Reading a nanobody interface with an AAA family ATPase

The binder covers a largely helical surface on an AAA family ATPase from Pseudomonadota, where an aromatic patch lies near an acidic one, bordered by a loop. Every structure and binding effect here is computed, and none is measured.

Target: MVLRNPWRCGKTEMKKQMASNDNDPGPRLGKVNEYLERNFPDFFAEARFHVGDDDYFLYSRFGQYLARSIEQRRAPRSKIYRGFTVLNKMARMSRKDPAVRRMLVSGPLEHLIDAPKARALAMKRLSPVAQGYLESLCE

Starting nanobody: DVQLQASGGGSVQAGGSLRLSCVASQNIFSKSLSGWYRQVPGSQRERVALIFRRRTEYAGSVEGRFTISRDNAKNSIYLQMNNLKPEDSAVYYCRADYGGDYWGQGTQVTVSS

Backbone model:
Amino acid sequence: MVLRNPWRCGKTEMKKQMASNDNDPGPRLGKVNEYLERNFPDFFAEARFHVGDDDYFLYSRFGQYLARSIEQRRAPRSKIYRGFTVLNKMARMSRKDPAVRRMLVSGPLEHLIDAPKARALAMKRLSPVAQGYLESLCE
Amino acid sequence: DVQLQASGGGSVQAGGSLRLSCVASQNIFSKSLSGWYRQVPGSQRERVALIFRRRTEYAGSVEGRFTISRDNAKNSIYLQMNNLKPEDSAVYYCRADYGGDYWGQGTQVTVSS
């Protein structure tokens, strides 16, 4: 049995992330939410989800949508890369805002890591910060 | 279609405990973002606790007093509520994201001083 698996997921650094930090009223995603709304009207039409209701559910749903779009090859590359732009914007904010990091990691990145093609593409095309979070989720 | 049924609410004195249950009509909680929200009439629903796989999140006002858990064999999530306070009085709703946005019908929690 030859070890040629390019994904040898290690342990996750999840102990401190498992501790909730809900003292923040929720992340102020502002321009990231605007970018999502402008670029993914089909996602909002399908989702039956109020923008601004709860960004945790919004971005979990978006992660599922993006993972599905990649796995089923049903969206142009340019649209997939705009989806990664959303996640990269969150990753940039997450360096100074732990609530954004938890939302990014416990939502869309969890969905991407579970989908083989989406994981491979995300590991190649996401920003270095977001790639680092994905590597932490590998199992 | 997925159906969620919330139960376990009731009346309790401050300092007491209650355990809420949410049962799904099919096995959804193992791979879905799920949780509990609460609402006082005239206010927006507020997040109380979320569970996704092995991760949990809590509102600051309930952290240390409430515990969310999941039992995949019973298609259920739970909210153990300890050291209840009058400000915890609300209708509690379970919610799940399983290819759609699903809500339970709510269960009333009333905490009297």
């Amino acid at each position: 049995m030859v070890l040629r698996n390019p994904w040898r997921c290690g342990k996750t650094e999840m102990k401190k992330q498992m501790a909730s930090n809900d003292n923040d009223p929720g992340p102020r995603l502002g321009k990231v939410n605007e970018y999502l709304e402008r670029n993914f009207p089909d996602f909002f039409a399908e989702a039956r989800f109020h923008v601004g209701d709860d960004d945790y559910f919004l971005y979990s749903r978006f992660g599922q949508y993006l993972a599905r779009s990649i796995e089923q090859r049903r969206a142009p590359r340019s649209k997939i890369y705009r989806g990664f732009t959303v996640l990269n914007k969150m990753a940039r904010m997450s360096r100074k805002d732990p609530a954004v990091r938890r939302m990014l990691v416990s939502g869309p990145l969890e969905h991407l890591i579970d989908a083989p093609k989406a994981r491979a593409l995300a590991m190649k095309r996401l920003s270095p910060v977001a790639q680092g979070y994905l590597e932490s989720l590998c199992e | 279609d997925v159906q969620l049924q919330a139960s376990g609410g009731g009346s309790v004195q401050a300092g007491g405990s209650l355990r809420l249950s949410c049962v799904a009509s099919q096995n959804i909680f193992s791979k879905s973002l799920s949780g509990w929200y609460r609402q006082v009439p005239g206010s927006q629903r507020e997040r109380v606790a979320l569970i996704f796989r092995r991760r949990t999140e809590y509102a600051g006002s309930v952290e240390g007093r409430f515990t969310i858990s999941r039992d995949n064999a019973k298609n259920s999530i739970y909210l153990q509520m300890n050291n209840l306070k009058p400000e915890d009085s609300a209708v509690y709703y379970c919610r799940a994201d399983y290819g759609g946005d699903y809500w339970g019908q709510g269960t009333q929690v009333t905490v009297s001083s």

Numbering is sequential along each chain, not by antibody convention. Each trial mutates the template, the best binder so far.

Problem: Binder Arg53 forms salt bridges with target Glu110 and Asp114, while binder Glu57 touches target Tyr56 and pairs with Arg102. Should I worry about R53K and E57Y, both in CDR2?

Solution: No, predicted binding is about the same, and the template stays. Lys53 keeps both bridges. Tyr57 lies against target Arg102 and hydrogen-bonds to Ser106, perhaps offsetting the lost charge pair.

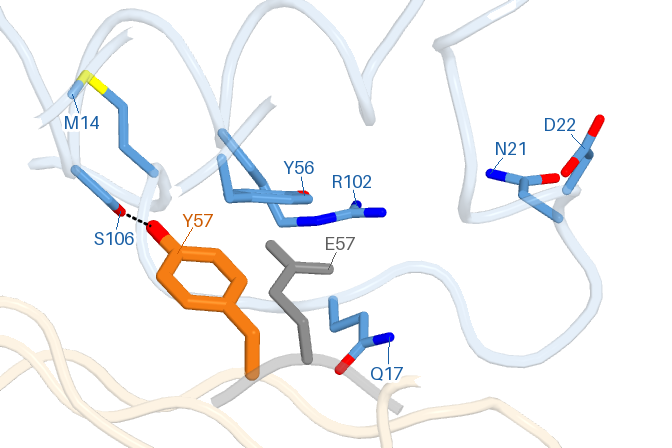
E57Y, old side chain gray and new orange, with target residues including Tyr56, Arg102 and Ser106 in blue. Each close-up shows one of several predicted models, with close polar atoms joined by dashes; only those that persist from model to model count as bonds in the text.

Problem: Binder Arg55 touches target Met14, Met18, Val105 and Ser106 and pairs with Glu110. In CDR3, Arg95 pairs with target Asp53 and rests on Phe57. Would R55Y with R95S tighten or loosen the grip?

Solution: Loosen it greatly, by prediction. No reliable bound arrangement emerges, so blaming the removal of charge and packing is only an inference.

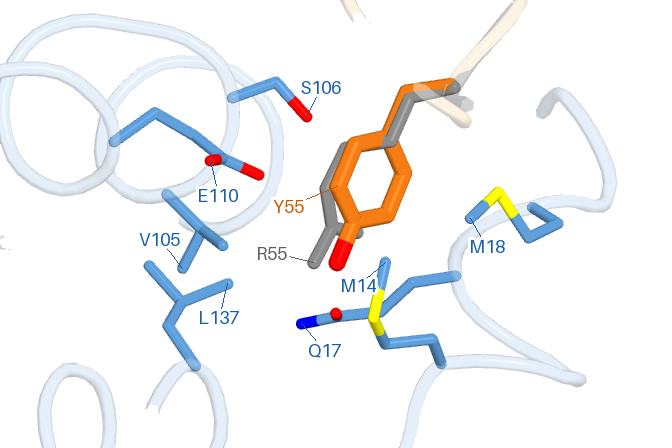
R55Y overlaid on the template's pose, near target Met14, Met18 and Glu110.

Problem: Binder Arg95 meets target Asp53 and Phe57, while binder Gly100 grazes target Arg61. Is R95K with G100E an upgrade?

Solution: No, a large predicted downgrade, with uncertain placement. Lysine preserves the charge, but its shape, or the loss of glycine's flexibility, may not suit CDR3.

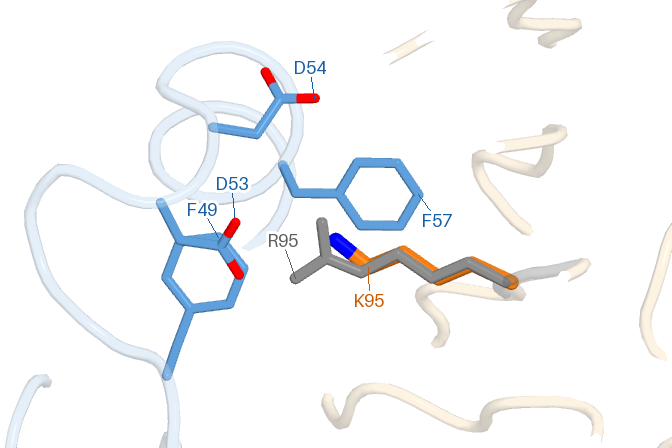
R95K overlaid on the template's pose, near target Asp53 and Phe57.

Problem: Binder Phe52 lies against target Ser106, Glu110 and His111. Binder Asp97 touches target Phe57, pairs with Arg61 and hydrogen-bonds to Gln64. Would you call F52W with D97I a gain or a loss?

Solution: Seemingly a large loss in the prediction, which cannot place the binder reliably. Tryptophan may be too bulky, and isoleucine cannot make aspartate's polar bonds.

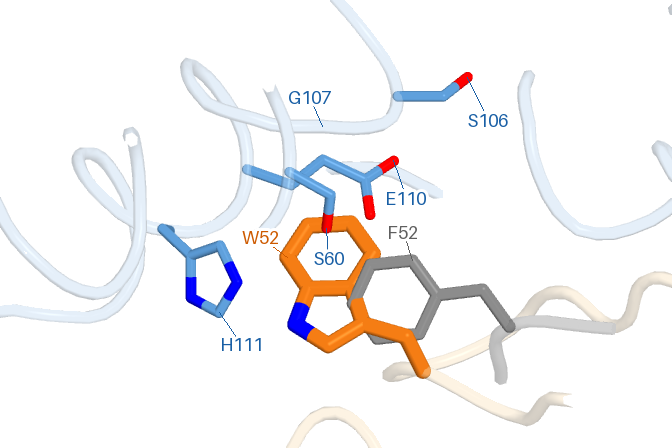
F52W beside target Ser106, Glu110 and His111.

Problem: Binder Phe52 still covers target Ser106, Glu110 and His111, and binder Asp97 meets target Phe57, Arg61 and Gln64. Are F52T and D97E cause for concern?

Solution: No, predicted binding improves, and this becomes the template. Thr52 touches target Ser106 and hydrogen-bonds to Glu110. Glu97 hydrogen-bonds to target Ser60 and Gln64, though without the Arg61 salt bridge. Binder Arg53 and Arg55 lose their bridges to target Glu110, while binder Arg54 gains a backbone bond with target Lys15. A small hydroxyl side chain may let CDR2 settle differently, though either mutation could supply the gain.

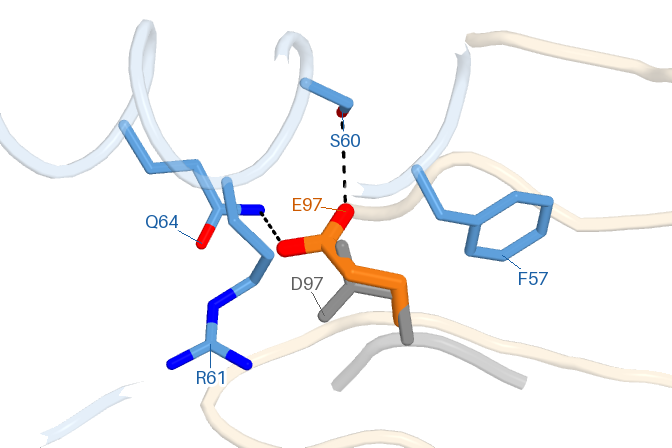
D97E among target Phe57, Ser60, Arg61 and Gln64.

Problem: Binder Arg54 now touches target Gly10, Glu110 and Leu137 and pairs with Asp114. Binder Arg95 holds target Asp53 and Phe57. Would R54K with R95Y tighten or loosen the hold?

Solution: It is predicted to loosen sharply, leaving no dependable pose. Lysine may not reproduce arginine's spread of hydrogen bonds, and tyrosine may crowd binder position 95.

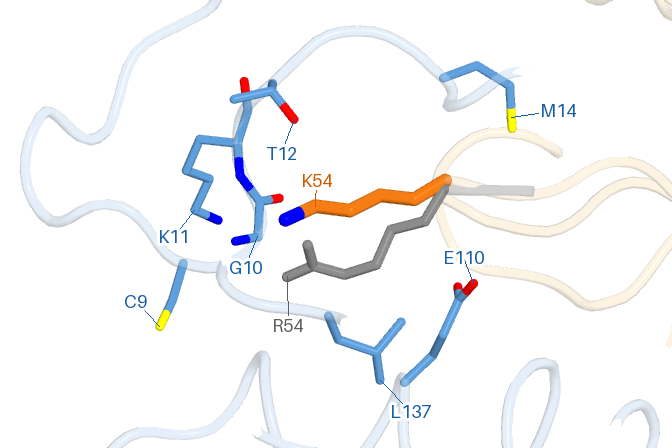
R54K overlaid on the template's pose, near target Gly10, Glu110 and Leu137.

Problem: In CDR1, Leu33 rests on target Tyr56, Phe57 and Ser60, while binder Tyr98 brushes target Gln64. Is L33Q with Y98H an upgrade?

Solution: No, a computed downgrade. Gln33 bonds instead to the backbone of target Ser106, and His98 makes no lasting contact. Losing hydrophobic cover on the aromatic patch is a plausible cost.

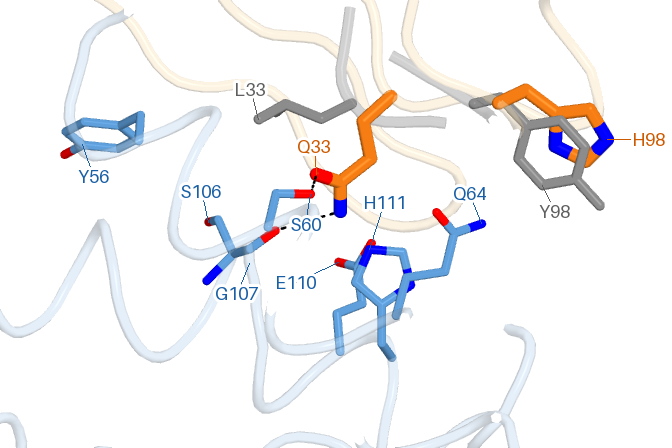
L33Q and Y98H with target Tyr56, Ser60, Gln64 and Ser106.

Problem: Binder Arg54 pairs with target Asp114, and binder Arg95 with target Asp53. In your view, is R54L with R95D a gain or a loss?

Solution: A heavy predicted loss, with the pose unresolved. Neither replacement can keep those salt bridges, and Asp95 may repel target Asp53.

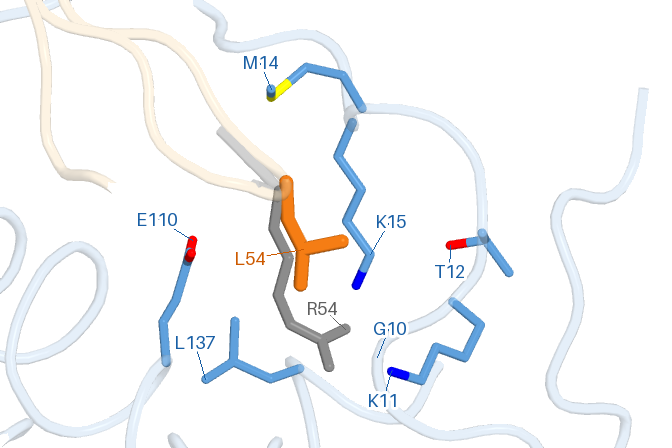
R54L overlaid on the template's pose, near target Lys15, Glu110 and Leu137.

Problem: Binder Leu33 covers target Tyr56, Phe57 and Ser60. Binder Arg53 bonds to target Asp114 and the Gly10 backbone. Should L33V with R53A worry me?

Solution: Yes, binding is predicted to worsen. Val33 no longer reaches target Tyr56, and Ala53 offers only a backbone bond to target Glu110. Both side chains may simply be too short, and alanine also lacks the charge.

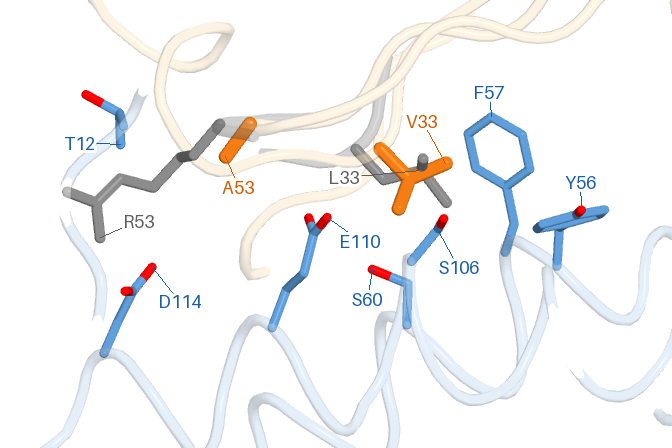
R53A and L33V with target Tyr56, Phe57, Glu110 and Asp114.

Problem: Binder Arg53 engages target Gly10 and Asp114, and binder Arg95 engages target Asp53 and Phe57. Would R53K with R95I tighten or loosen the grip?

Solution: Tighten it, as modelled, and both mutations enter the template. Lys53 keeps the bridge to target Asp114 and touches Glu13, while Ile95 retains only target Phe57. Binder Arg54 gains a bridge to target Glu110, although binder Arg47 and Glu57 lose theirs. A compact hydrophobic side chain may suit the aromatic ring well enough to make charge at binder position 95 dispensable.

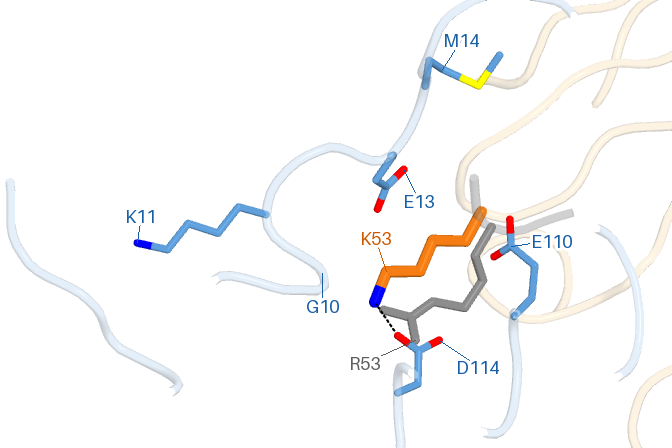
R53K near target Glu13, Glu110 and Asp114.

Problem: Binder Thr52 hydrogen-bonds to target Glu110, and binder Arg54 bridges to target Glu110 and Asp114. Is T52N with R54Y an upgrade?

Solution: No, a steep predicted downgrade, without a trustworthy pose. Removing a positive charge from the acidic patch probably contributes.

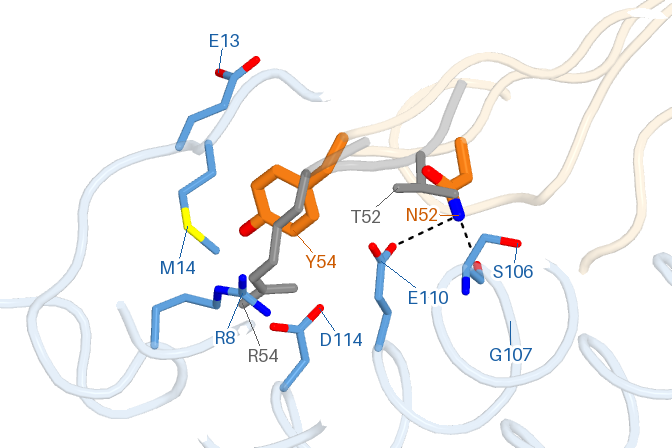
R54Y and T52N near target Ser106, Glu110 and Asp114.

Problem: Binder Leu33 sits on the target's aromatic patch, and binder Arg54 on its acidic one. Would you judge L33F with R54H a gain or a loss?

Solution: Seemingly a large loss, as computed, and the binder's position is unclear. Phenylalanine may crowd the rings, while histidine is shorter than arginine and mostly neutral.

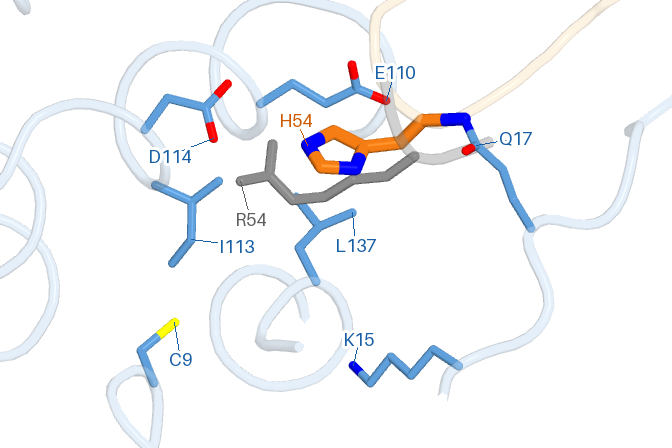
R54H near target Glu110, Asp114 and Leu137.

Problem: Binder Leu33 touches target Tyr56, Phe57 and Ser60, while binder Ile51 has no stable target contact. Need I worry about L33M with I51T?

Solution: Yes, predicted binding is far worse. Met33 keeps leucine's partners and adds target Ser106, Thr51 stays unengaged, and binder Tyr98 leaves target His111. These contacts do not explain so large a drop.

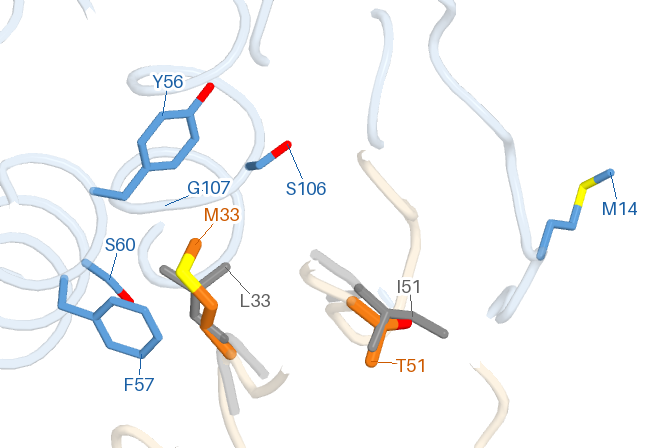
L33M and I51T with target Met14, Tyr56, Phe57 and Ser106.

Problem: Binder Thr52 meets target Ser106 and Glu110. In CDR3, Asp101 touches target His50 and Val51 and pairs with Arg61. Would T52S with D101Y tighten or loosen the hold?

Solution: It is predicted to tighten, so this becomes the template. Ser52 keeps the hydrogen bond to target Glu110. Tyr101 gives up the salt bridge but lies against target His50, Val51 and Phe57, and binder Ser32 gains hydrogen bonds to target Ser60, Gln64 and His111. Broader aromatic packing and these bonds may together outweigh the lost charge pairing.

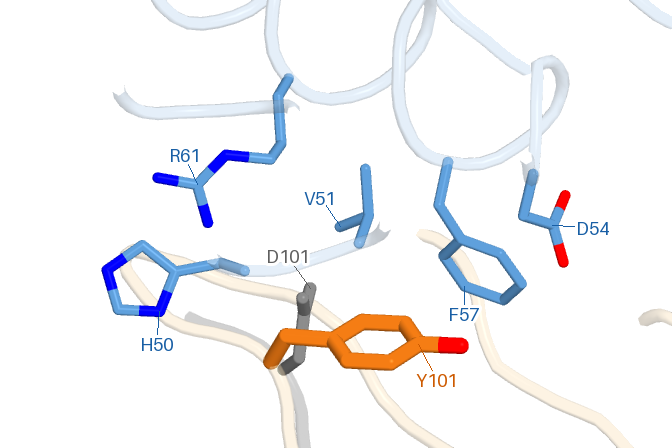
D101Y with target His50, Val51, Phe57 and Arg61.

Problem: Binder Ser34 skims target Phe57, while binder Arg54 bonds to target Lys15, Glu110, Asp114 and Leu137. Is S34F with R54W an upgrade?

Solution: No, a major predicted downgrade, with no settled pose. The large rings may not fit, and tryptophan cannot replace the salt bridge.

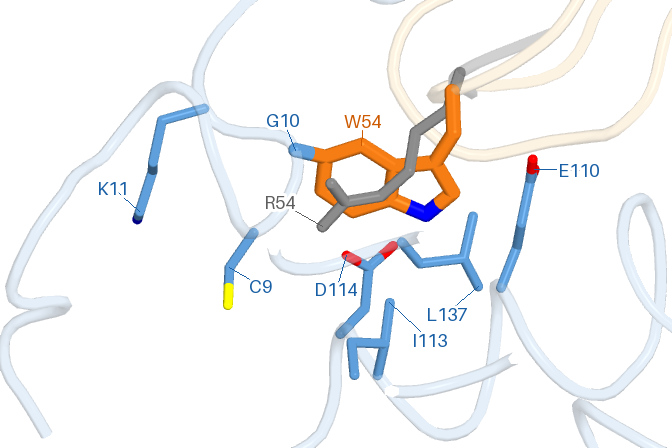
R54W near target Glu110, Asp114 and Leu137.

Problem: Binder Arg54 reaches target Asp114 and Leu137, and binder Gly100 lightly contacts target Arg61. Is R54S with G100D a gain or a loss, would you say?

Solution: A large loss is expected. Ser54 bonds only to target Glu110. Asp100 pairs with target Arg48, but binder Glu97 loses a bridge to target Arg61 that the template has regained. The new bonds apparently cannot replace arginine's reach and charge.

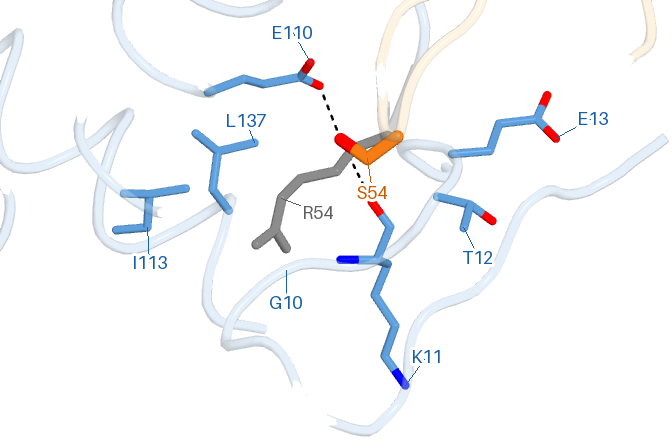
R54S near target Glu110, Ile113 and Leu137.

Problem: Binder Leu50 rests on target Tyr56 and Phe57, and binder Ile95 also touches that phenylalanine. Should I be concerned about L50F with I95F?

Solution: Yes, modelled binding worsens greatly. Phe50 touches only target Tyr56, Phe95 stays on target Phe57, and binder Ser32 loses its hydrogen bonds. The extra bulk may shift CDR1 out of place.

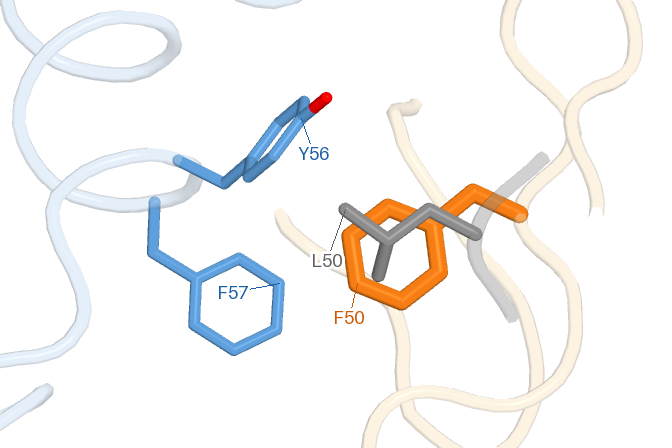
L50F beside target Tyr56 and Phe57.

The best design carries F52S, R53K, R95I, D97E and D101Y relative to the start. It is predicted to bind far better, with a confidently modelled interface.

Final nanobody: DVQLQASGGGSVQAGGSLRLSCVASQNIFSKSLSGWYRQVPGSQRERVALISKRRTEYAGSVEGRFTISRDNAKNSIYLQMNNLKPEDSAVYYCIAEYGGYYWGQGTQVTVSS

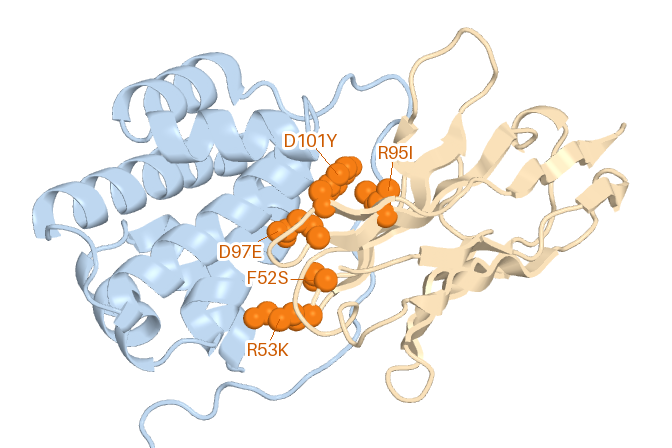
The final complex, target pale blue and binder pale orange, with side chains changed from the start as orange spheres.

At the target's acidic Glu110 and Asp114, the predictions favor a binder with a small hydroxyl side chain at 52, a positive charge at 53 and arginine at 54. Over target Tyr56 and Phe57, they favor binder leucines at 33 and 50, isoleucine at 95 and tyrosine at 101, with binder Ser32 and Glu97 bonding to target Ser60 and Gln64.

Because the mutations come in pairs, individual preferences remain inferences. Still, the predictions argue against replacing binder Arg54 or Leu33, introducing large rings at binder positions 50, 52 or 95, or exchanging binder Gly100 for an acidic residue.